A helical protein surface that mixes hydrocarbon side chains with hydroxyls, amides and charges poses a double problem: a partner must cover the nonpolar parts while compensating any polar group it strips of water. The surface here belongs to a BlaI/MecI/CopY family transcriptional regulator from Enterococcus sp. HY326, and the partner is a three-helix minibinder of 63 residues.

Target sequence: MDRLTKRERQILEVFWRTNQPLSIADVIEQDPDLNKNTVAAVVKKLFVNNLLEIGGIGYNKTALTRQYLPTISEEQFIAQEMSQDSLSKLVTNFIDTTKDMESLNELEKQILERKKLIKKDRN

Starting binder: SPLSDRELGELIRELLRAANEARDPREARRAAIAILERFMRRYGDRMPPEARELYEKLKAAEQ

Computed backbone of the complex, before any changes:
């Protein structure tokens, strides 16, 4: 799972501080500097990545609209980010200090396979 | 004594494979926890402190 951008984090923080189901329009009301198309794209990404879930159906002025809730608390999200930092330290220390060429070759193989998958998905 | 390069390399490869193969963050977290628990049972105090920190953070993120 990729780390969130600053904008994606900003939008997720609106959900955490509001503590109720929010539509895209509600998010924009809370943070008017946000562009509607940006909020819609980020909310879709957060939903697909299981960081938001459907929390209800509300009304805007003319139509029913989806409302979203976060799937985890801010505290749980921060703990998850810290775990990613810890894994990165473990990997970096190993790469910097290991004398085991076989282990390095296996890591290189995994990286190359991952790069092929990323390239394939872009096509 | 700490883990050998081979033992640590295996831990790291298993953790990275679990992260790459998981379908969502919860599956990745559960797989990583299981790997770390197995290594801690096997190697005990030989485990690097960074791996213990990782484990504690993963457990804190679990509900």
């Amino acid at each position: 799972m990729d780390r969130l951008t600053k904008r994606e984090r900003q939008i997720l923080e609106v959900f955490w501080r509001t503590n109720q189901p929010l539509s895209i329009a509600d998010v924009i009301e809370q943070d008017p500097d946000l562009n509607k198309n940006t909020v819609a794209a980020v909310v879709k990404k957060l939903f697909v990545n299981n960081l938001l879930e459907i929390g209800g159906i509300g009304y805007n002025k003319t139509a029913l609209t989806r409302q979203y809730l976060p799937t985890i608390s801010e505290e749980q999200f921060i703990a998850q980010e810290m775990s990613q930092d810890s894994l990165s330290k473990l990997v970096t220390n190993f790469i910097d200090t290991t004398k085991d060429m076989e282990s390095l070759n296996e890591l290189e193989k995994q990286i190359l396979e991952r790069k092929k998958l990323i390239k394939k998905d872009r096509n | 004594s700490p883990l050998s390069d081979r033992e640590l390399g295996e831990l790291i490869r298993e953790l990275l494979r679990a992260a790459n193969e998981a379908r969502d963050p919860r599956e990745a977290r559960r797989a990583a926890i299981a790997i770390l628990e197995r290594f801690m049972r096997r190697y005990g105090d030989r485990m690097p402190p960074e791996a213990r920190e990782l484990y504690e953070k993963l457990k804190a993120a679990e509900q």

All structures and effects on binding are computed, so they are plausible estimates and not measurements. Each variant carries mutations in the binder and is compared with the parent sequence, the best design up to that point.

## Variant 1: P25N

Pro25, in the binder's second helix, rests against target Met1. After P25N, the binder is predicted to show a loss in affinity relative to the parent sequence. No reliable binding geometry emerges, so contacts cannot explain the loss. Proline stays.

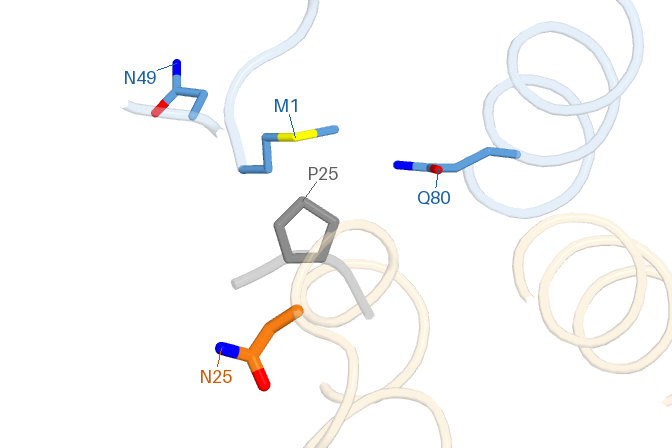
P25N overlaid on the parent's pose near target Met1, Asn49 and Gln80, with the old side chain gray, the new one orange and target residues blue. Dashes in these pictures mark polar contacts in a single prediction; only those that persist from model to model count as bonds in the text.

## Variant 2: L8K+A28R

In the binder, Leu8 of helix 1 lies against target Phe94, while Ala28 of helix 2 has no steady partner. When L8K+A28R is applied, predicted binding should persist about unchanged. Lys8 still meets Phe94, perhaps because its methylene chain can stand in for leucine, and Arg28 only grazes target Gln84. Neither mutation is kept.

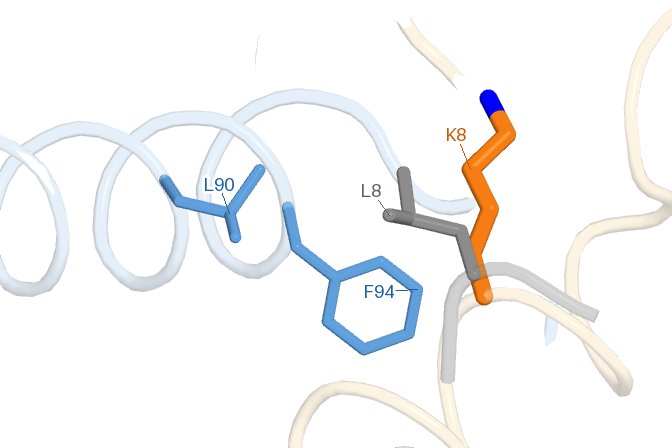
L8K beside target Leu90 and Phe94.

## Variant 3: K57Q

Binder Lys57, in helix 3, contacts target Met82 and Ser83 and hydrogen-bonds to Ser86. The K57Q variant is predicted to gain a great deal of affinity. Gln57 retains those contacts and adds a hydrogen bond to the Ser83 backbone. Elsewhere, binder Arg13 gains a backbone hydrogen bond with target Gln110, and binder Asn20 meets target Arg114. A neutral amide probably suits this uncharged patch because it is cheaper to desolvate than an ammonium group. This becomes the parent sequence.

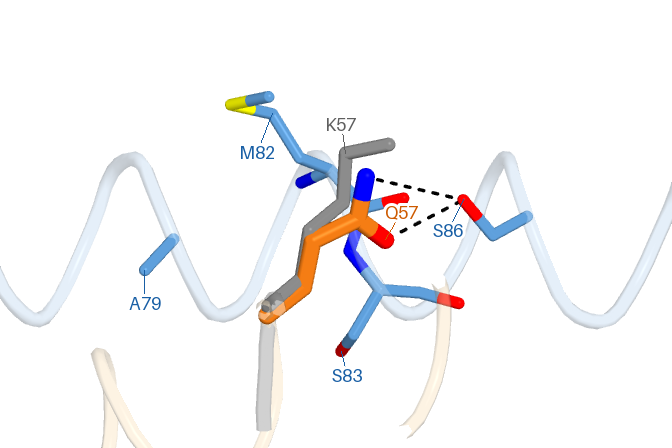
K57Q among target Ala79, Met82, Ser83 and Ser86.

## Variant 4: R13G+D24N+P25S

Binder Arg13, in helix 1, lies across target Glu106 and Leu107 and hydrogen-bonds with Ser103 and Gln110. Binder Asp24 and Pro25 merely brush target Asn50 and Asn49, respectively. Basically, R13G+D24N+P25S pushes predicted binding sharply downward, and the binder cannot be placed with confidence. Glycine removes a contacting side chain and may loosen the helix, but its share of the loss is unknown. All three mutations are dropped.

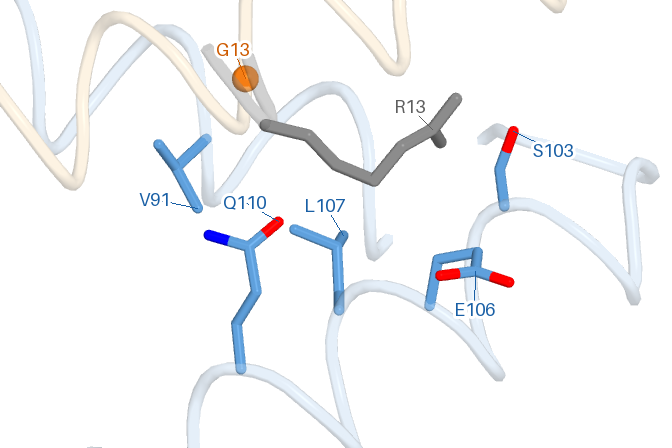
R13G overlaid on the parent's pose, with target Val91, Ser103, Glu106, Leu107 and Gln110.

## Variant 5: L15K+E53T

Leu15 in binder helix 1 contacts target Leu87, and Glu53 in binder helix 3 skims target Ser86. Following L15K+E53T, the modelled complex is far less stable, with no dependable arrangement. A charge forced against Leu87 is the likely cause, although neither mutation is tested alone. The parent sequence stands.

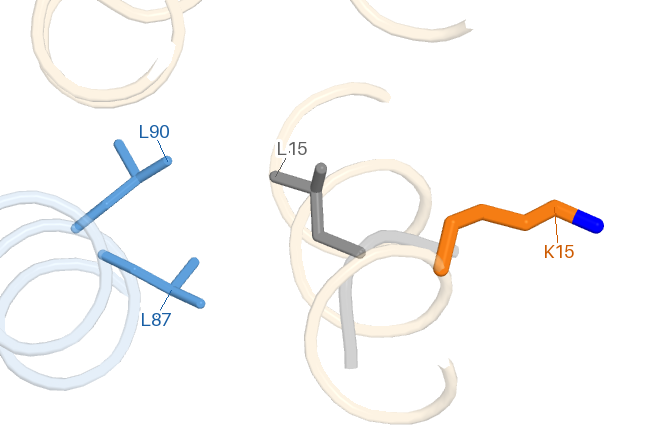
L15K superimposed on the parent's pose beside target Leu87 and Leu90.

## Variant 6: R13K

This mutation shortens binder Arg13, which engages target Ser103, Glu106, Leu107 and Gln110. The predicted outcome of R13K is an essentially unchanged stability. Lys13 keeps Glu106 and the backbone bond with Gln110 but loses the other two partners, while binder Ile12 picks up Leu107. The guanidinium group therefore seems dispensable, though arginine is retained.

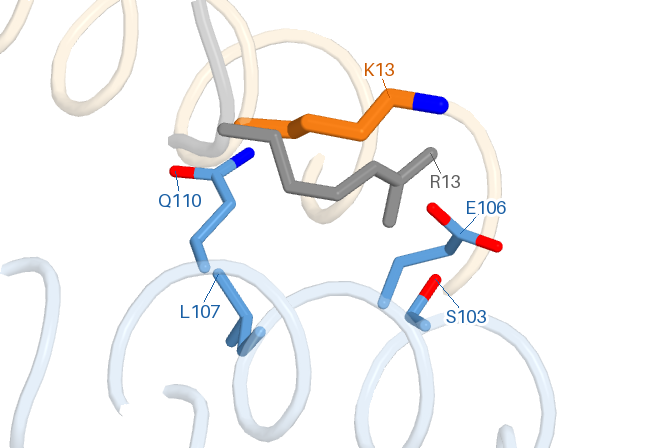
R13K facing target Ser103, Glu106, Leu107 and Gln110.

## Variant 7: Q57S+A60V

Binder Gln57 engages target Met82, Ser83 and Ser86, and binder Ala60 lightly touches target Gln76 and Ala79. After Q57S+A60V, the binder is expected to show rough parity in affinity with the parent sequence. Ser57 loses only the bond to Ser86, and Val60 settles against Ala79. Either both changes matter little or they offset each other, and neither is carried forward.

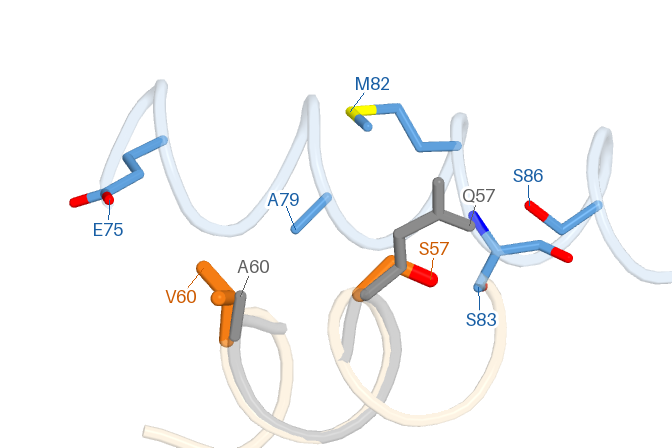
Q57S+A60V along target Glu75, Ala79, Met82, Ser83 and Ser86.

## Variant 8: D24N+R29K+Q63M

Arg29 in binder helix 2 hydrogen-bonds to target Gln80, while the binder's loop residues Asp24 and Gln63 graze target Asn50 and Gln76. When D24N+R29K+Q63M is applied, the computed association should weaken. Met63 makes a backbone hydrogen bond with Gln76, but Lys29 hardly reaches Gln80 and Asn24 has no steady partner. Binder Leu16 and Asn20 also release target Val91 and Arg114. Losing arginine's reach may contribute, and the set is discarded.

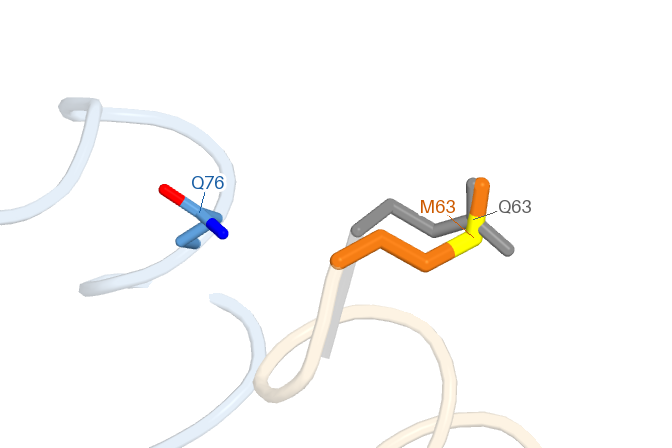
Q63M next to target Gln76.

## Variant 9: G9F+A60F

Binder Gly9 has only glancing contact with target Phe94 and Ser103, as does binder Ala60 with target Gln76 and Ala79. The G9F+A60F variant is predicted to keep about the affinity of the parent sequence. Phe9 covers target Phe94, Ser103, Glu106 and Leu107, and Phe60 covers target Glu75, Gln76 and Ala79. However, binder Arg13 loses target Glu106, Leu107 and Gln110, so new contacts may simply replace old ones. Neither ring is adopted.

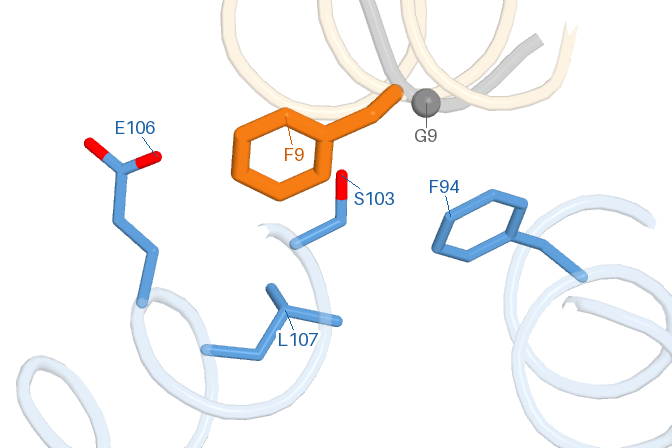
G9F amid target Phe94, Ser103, Glu106 and Leu107.

## Variant 10: A19Q+E53V

Ala19 in binder helix 1 has no steady contact, and binder Glu53 just reaches target Ser86. Basically, A19Q+E53V pushes predicted binding upward. Gln19 hydrogen-bonds to target Gln84, while Val53 remains marginal at Ser86. The new bond, the removal of a charge at the rim, or both could be responsible. Both mutations enter the parent sequence.

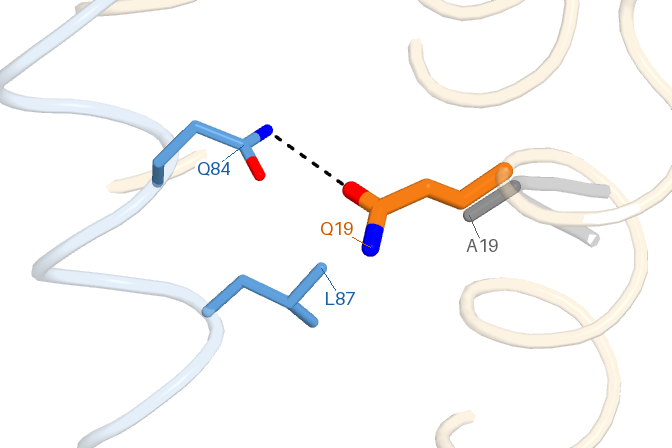
A19Q near target Gln84 and Leu87.

## Variant 11: P25E+Q57W+E62P

Binder Pro25 now lacks a steady partner. Binder Gln57 contacts target Met82, Ser83 and Ser86, and Glu62, in the binder's terminal loop, brushes target Gln76. Following P25E+Q57W+E62P, the modelled complex is more stable. Glu25 hydrogen-bonds to the backbone of target Met1, Trp57 spans target Ala79, Met82 and Ser83, and Pro62 lies against target Ile72 and Gln76. Binder Leu54 gains a backbone hydrogen bond with Ser86, while binder Gln19 and Ala61 lose their bonds to the target. Broader nonpolar cover plausibly outweighs these losses, and all three mutations are kept.

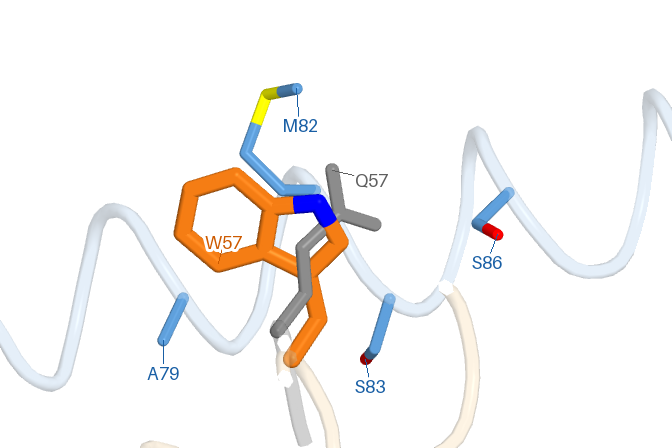
Q57W over target Ala79, Met82, Ser83 and Ser86.

## Variant 12: E25P+W57K+P62E

The starting residues replace binder Glu25, Trp57 and Pro62, which meet target Met1, the Ala79 patch and the Ile72 patch, respectively. The predicted outcome of E25P+W57K+P62E is a strongly destabilized complex. Pro25 makes only faint contacts, Lys57 retains target Met82 and Ser83 but misses Ala79, and Glu62 holds nothing steadily. Binder Gln19 regains its hydrogen bond as binder Leu54 loses its own. Variant 3 suggests that lysine bears part of the blame. The parent sequence is retained.

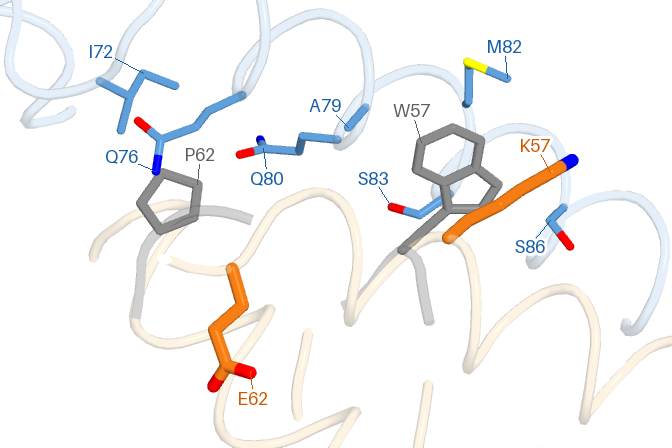
W57K+P62E with target Ile72, Gln76, Ala79, Met82 and Ser83.

## Variant 13: R6K+A61E

Binder Arg6 skims target Asp100 and Ser103, and binder Ala61 sits against target Ala79 and Gln80. After R6K+A61E, the binder is expected to show a loss in affinity. Lys6 stays peripheral, while Glu61 keeps alanine's partners and hydrogen-bonds to target Ser83. Binder Pro62 gains target Gln80, but binder Glu25 loses its bond to target Met1. Desolvating the new carboxylate may cost more than its bond repays. Neither mutation is kept.

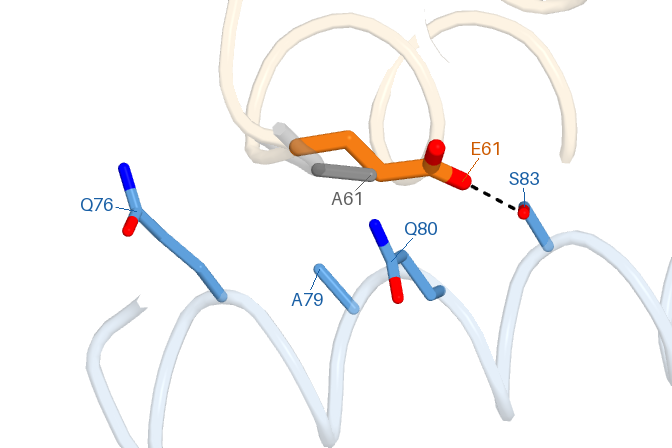
A61E among target Gln76, Ala79, Gln80 and Ser83.

## Variant 14: E25I+L54H+W57F

Leu54 in binder helix 3 lies against target Ser83, Ser86 and Leu87, while binder Glu25 and Trp57 hold target Met1 and the Ala79 patch. When E25I+L54H+W57F is applied, predicted binding should weaken greatly. Ile25 contacts target Met1, Leu51, Phe77 and Gln80, and His54 reaches target Leu90 and hydrogen-bonds to Ser86. Yet Phe57 misses Ala79, and binder Ala61 and Pro62 lose packing. A polar imidazole among leucines and a loosened binder tail are both possible causes. The variant is set aside.

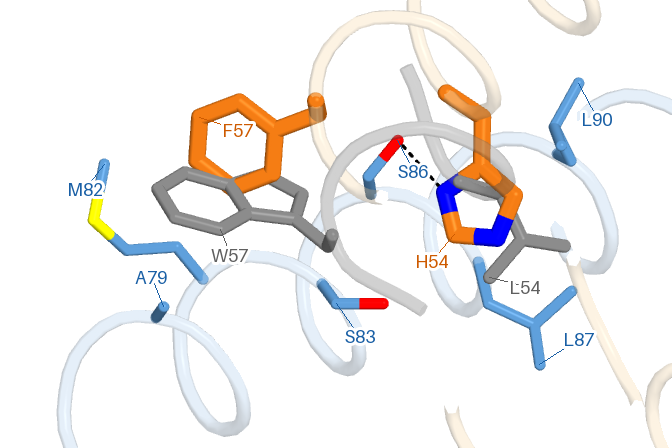
L54H+W57F against target Ala79, Met82, Ser83, Ser86, Leu87 and Leu90.

## Variant 15: I12W

Ile12 in binder helix 1 nestles against target Val91 and Phe94. The I12W variant is predicted to lose much of its affinity. No trustworthy pose results, but the indole is probably too bulky for this site despite being hydrophobic. Isoleucine stays.

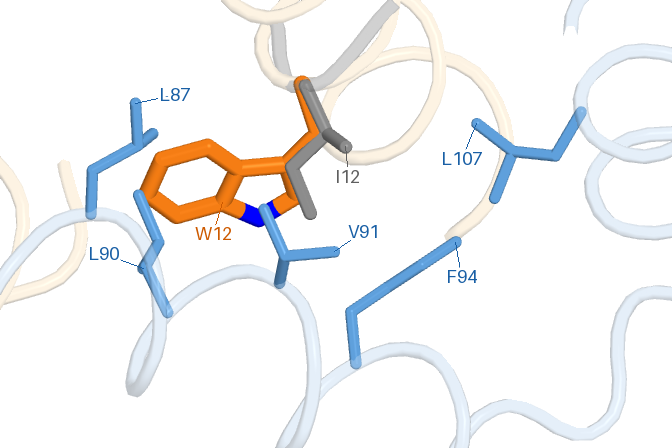
I12W laid onto the parent's pose among target Leu87, Leu90, Val91, Phe94 and Leu107.

## Variant 16: W57R

Binder Trp57 covers target Ala79, Met82 and Ser83. Basically, W57R pushes predicted binding steeply downward. Arg57 keeps the last two but loses Ala79. Binder Leu54 forfeits its backbone bond with target Ser86, although binder Gln19 recovers target Gln84. As with lysine, a cation seems ill suited to this patch, and tryptophan remains.

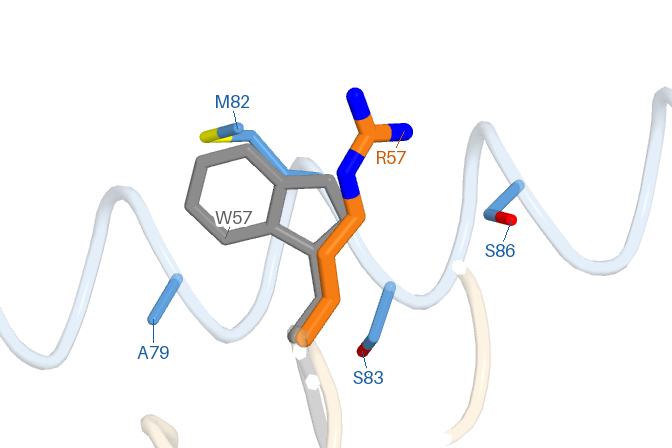
W57R beside target Ala79, Met82, Ser83 and Ser86.

## The resulting interface

The best design is variant 11, which differs from the start by A19Q+P25E+E53V+K57W+E62P and is predicted to bind far better, through a confidently modelled interface.

Final binder: SPLSDRELGELIRELLRAQNEARDEREARRAAIAILERFMRRYGDRMPPEARVLYEWLKAAPQ

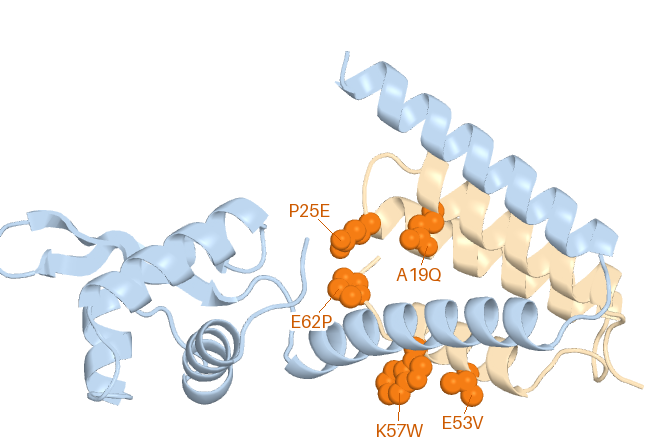
The final complex, with the target pale blue, the binder pale orange and side chains that differ from the start as orange spheres.

The predictions favor an aliphatic centre, with binder Ile12, Leu15, Leu16 and Leu54 covering target Leu87, Val91 and Phe94. Polar binder residues flank it: Asp5 bonds to target Thr98 and Lys99, Glu25 to target Met1, and Arg29 to target Gln80. Binder positions 8 and 13 appear more forgiving, each accepting lysine.

The clearest preference is for an uncharged residue at binder position 57. Glutamine serves, and the best combination has tryptophan there, with a small Ala61 and Pro62 continuing the cover toward target Ile72. The predictions argue against a cation at binder position 57 and tryptophan at 12. Less certainly, since these came with other mutations, they disfavor charge at 15 or 61, glycine at 13 and histidine at 54. Added contacts seem to help only when their chemistry fits and the rest of the interface largely holds.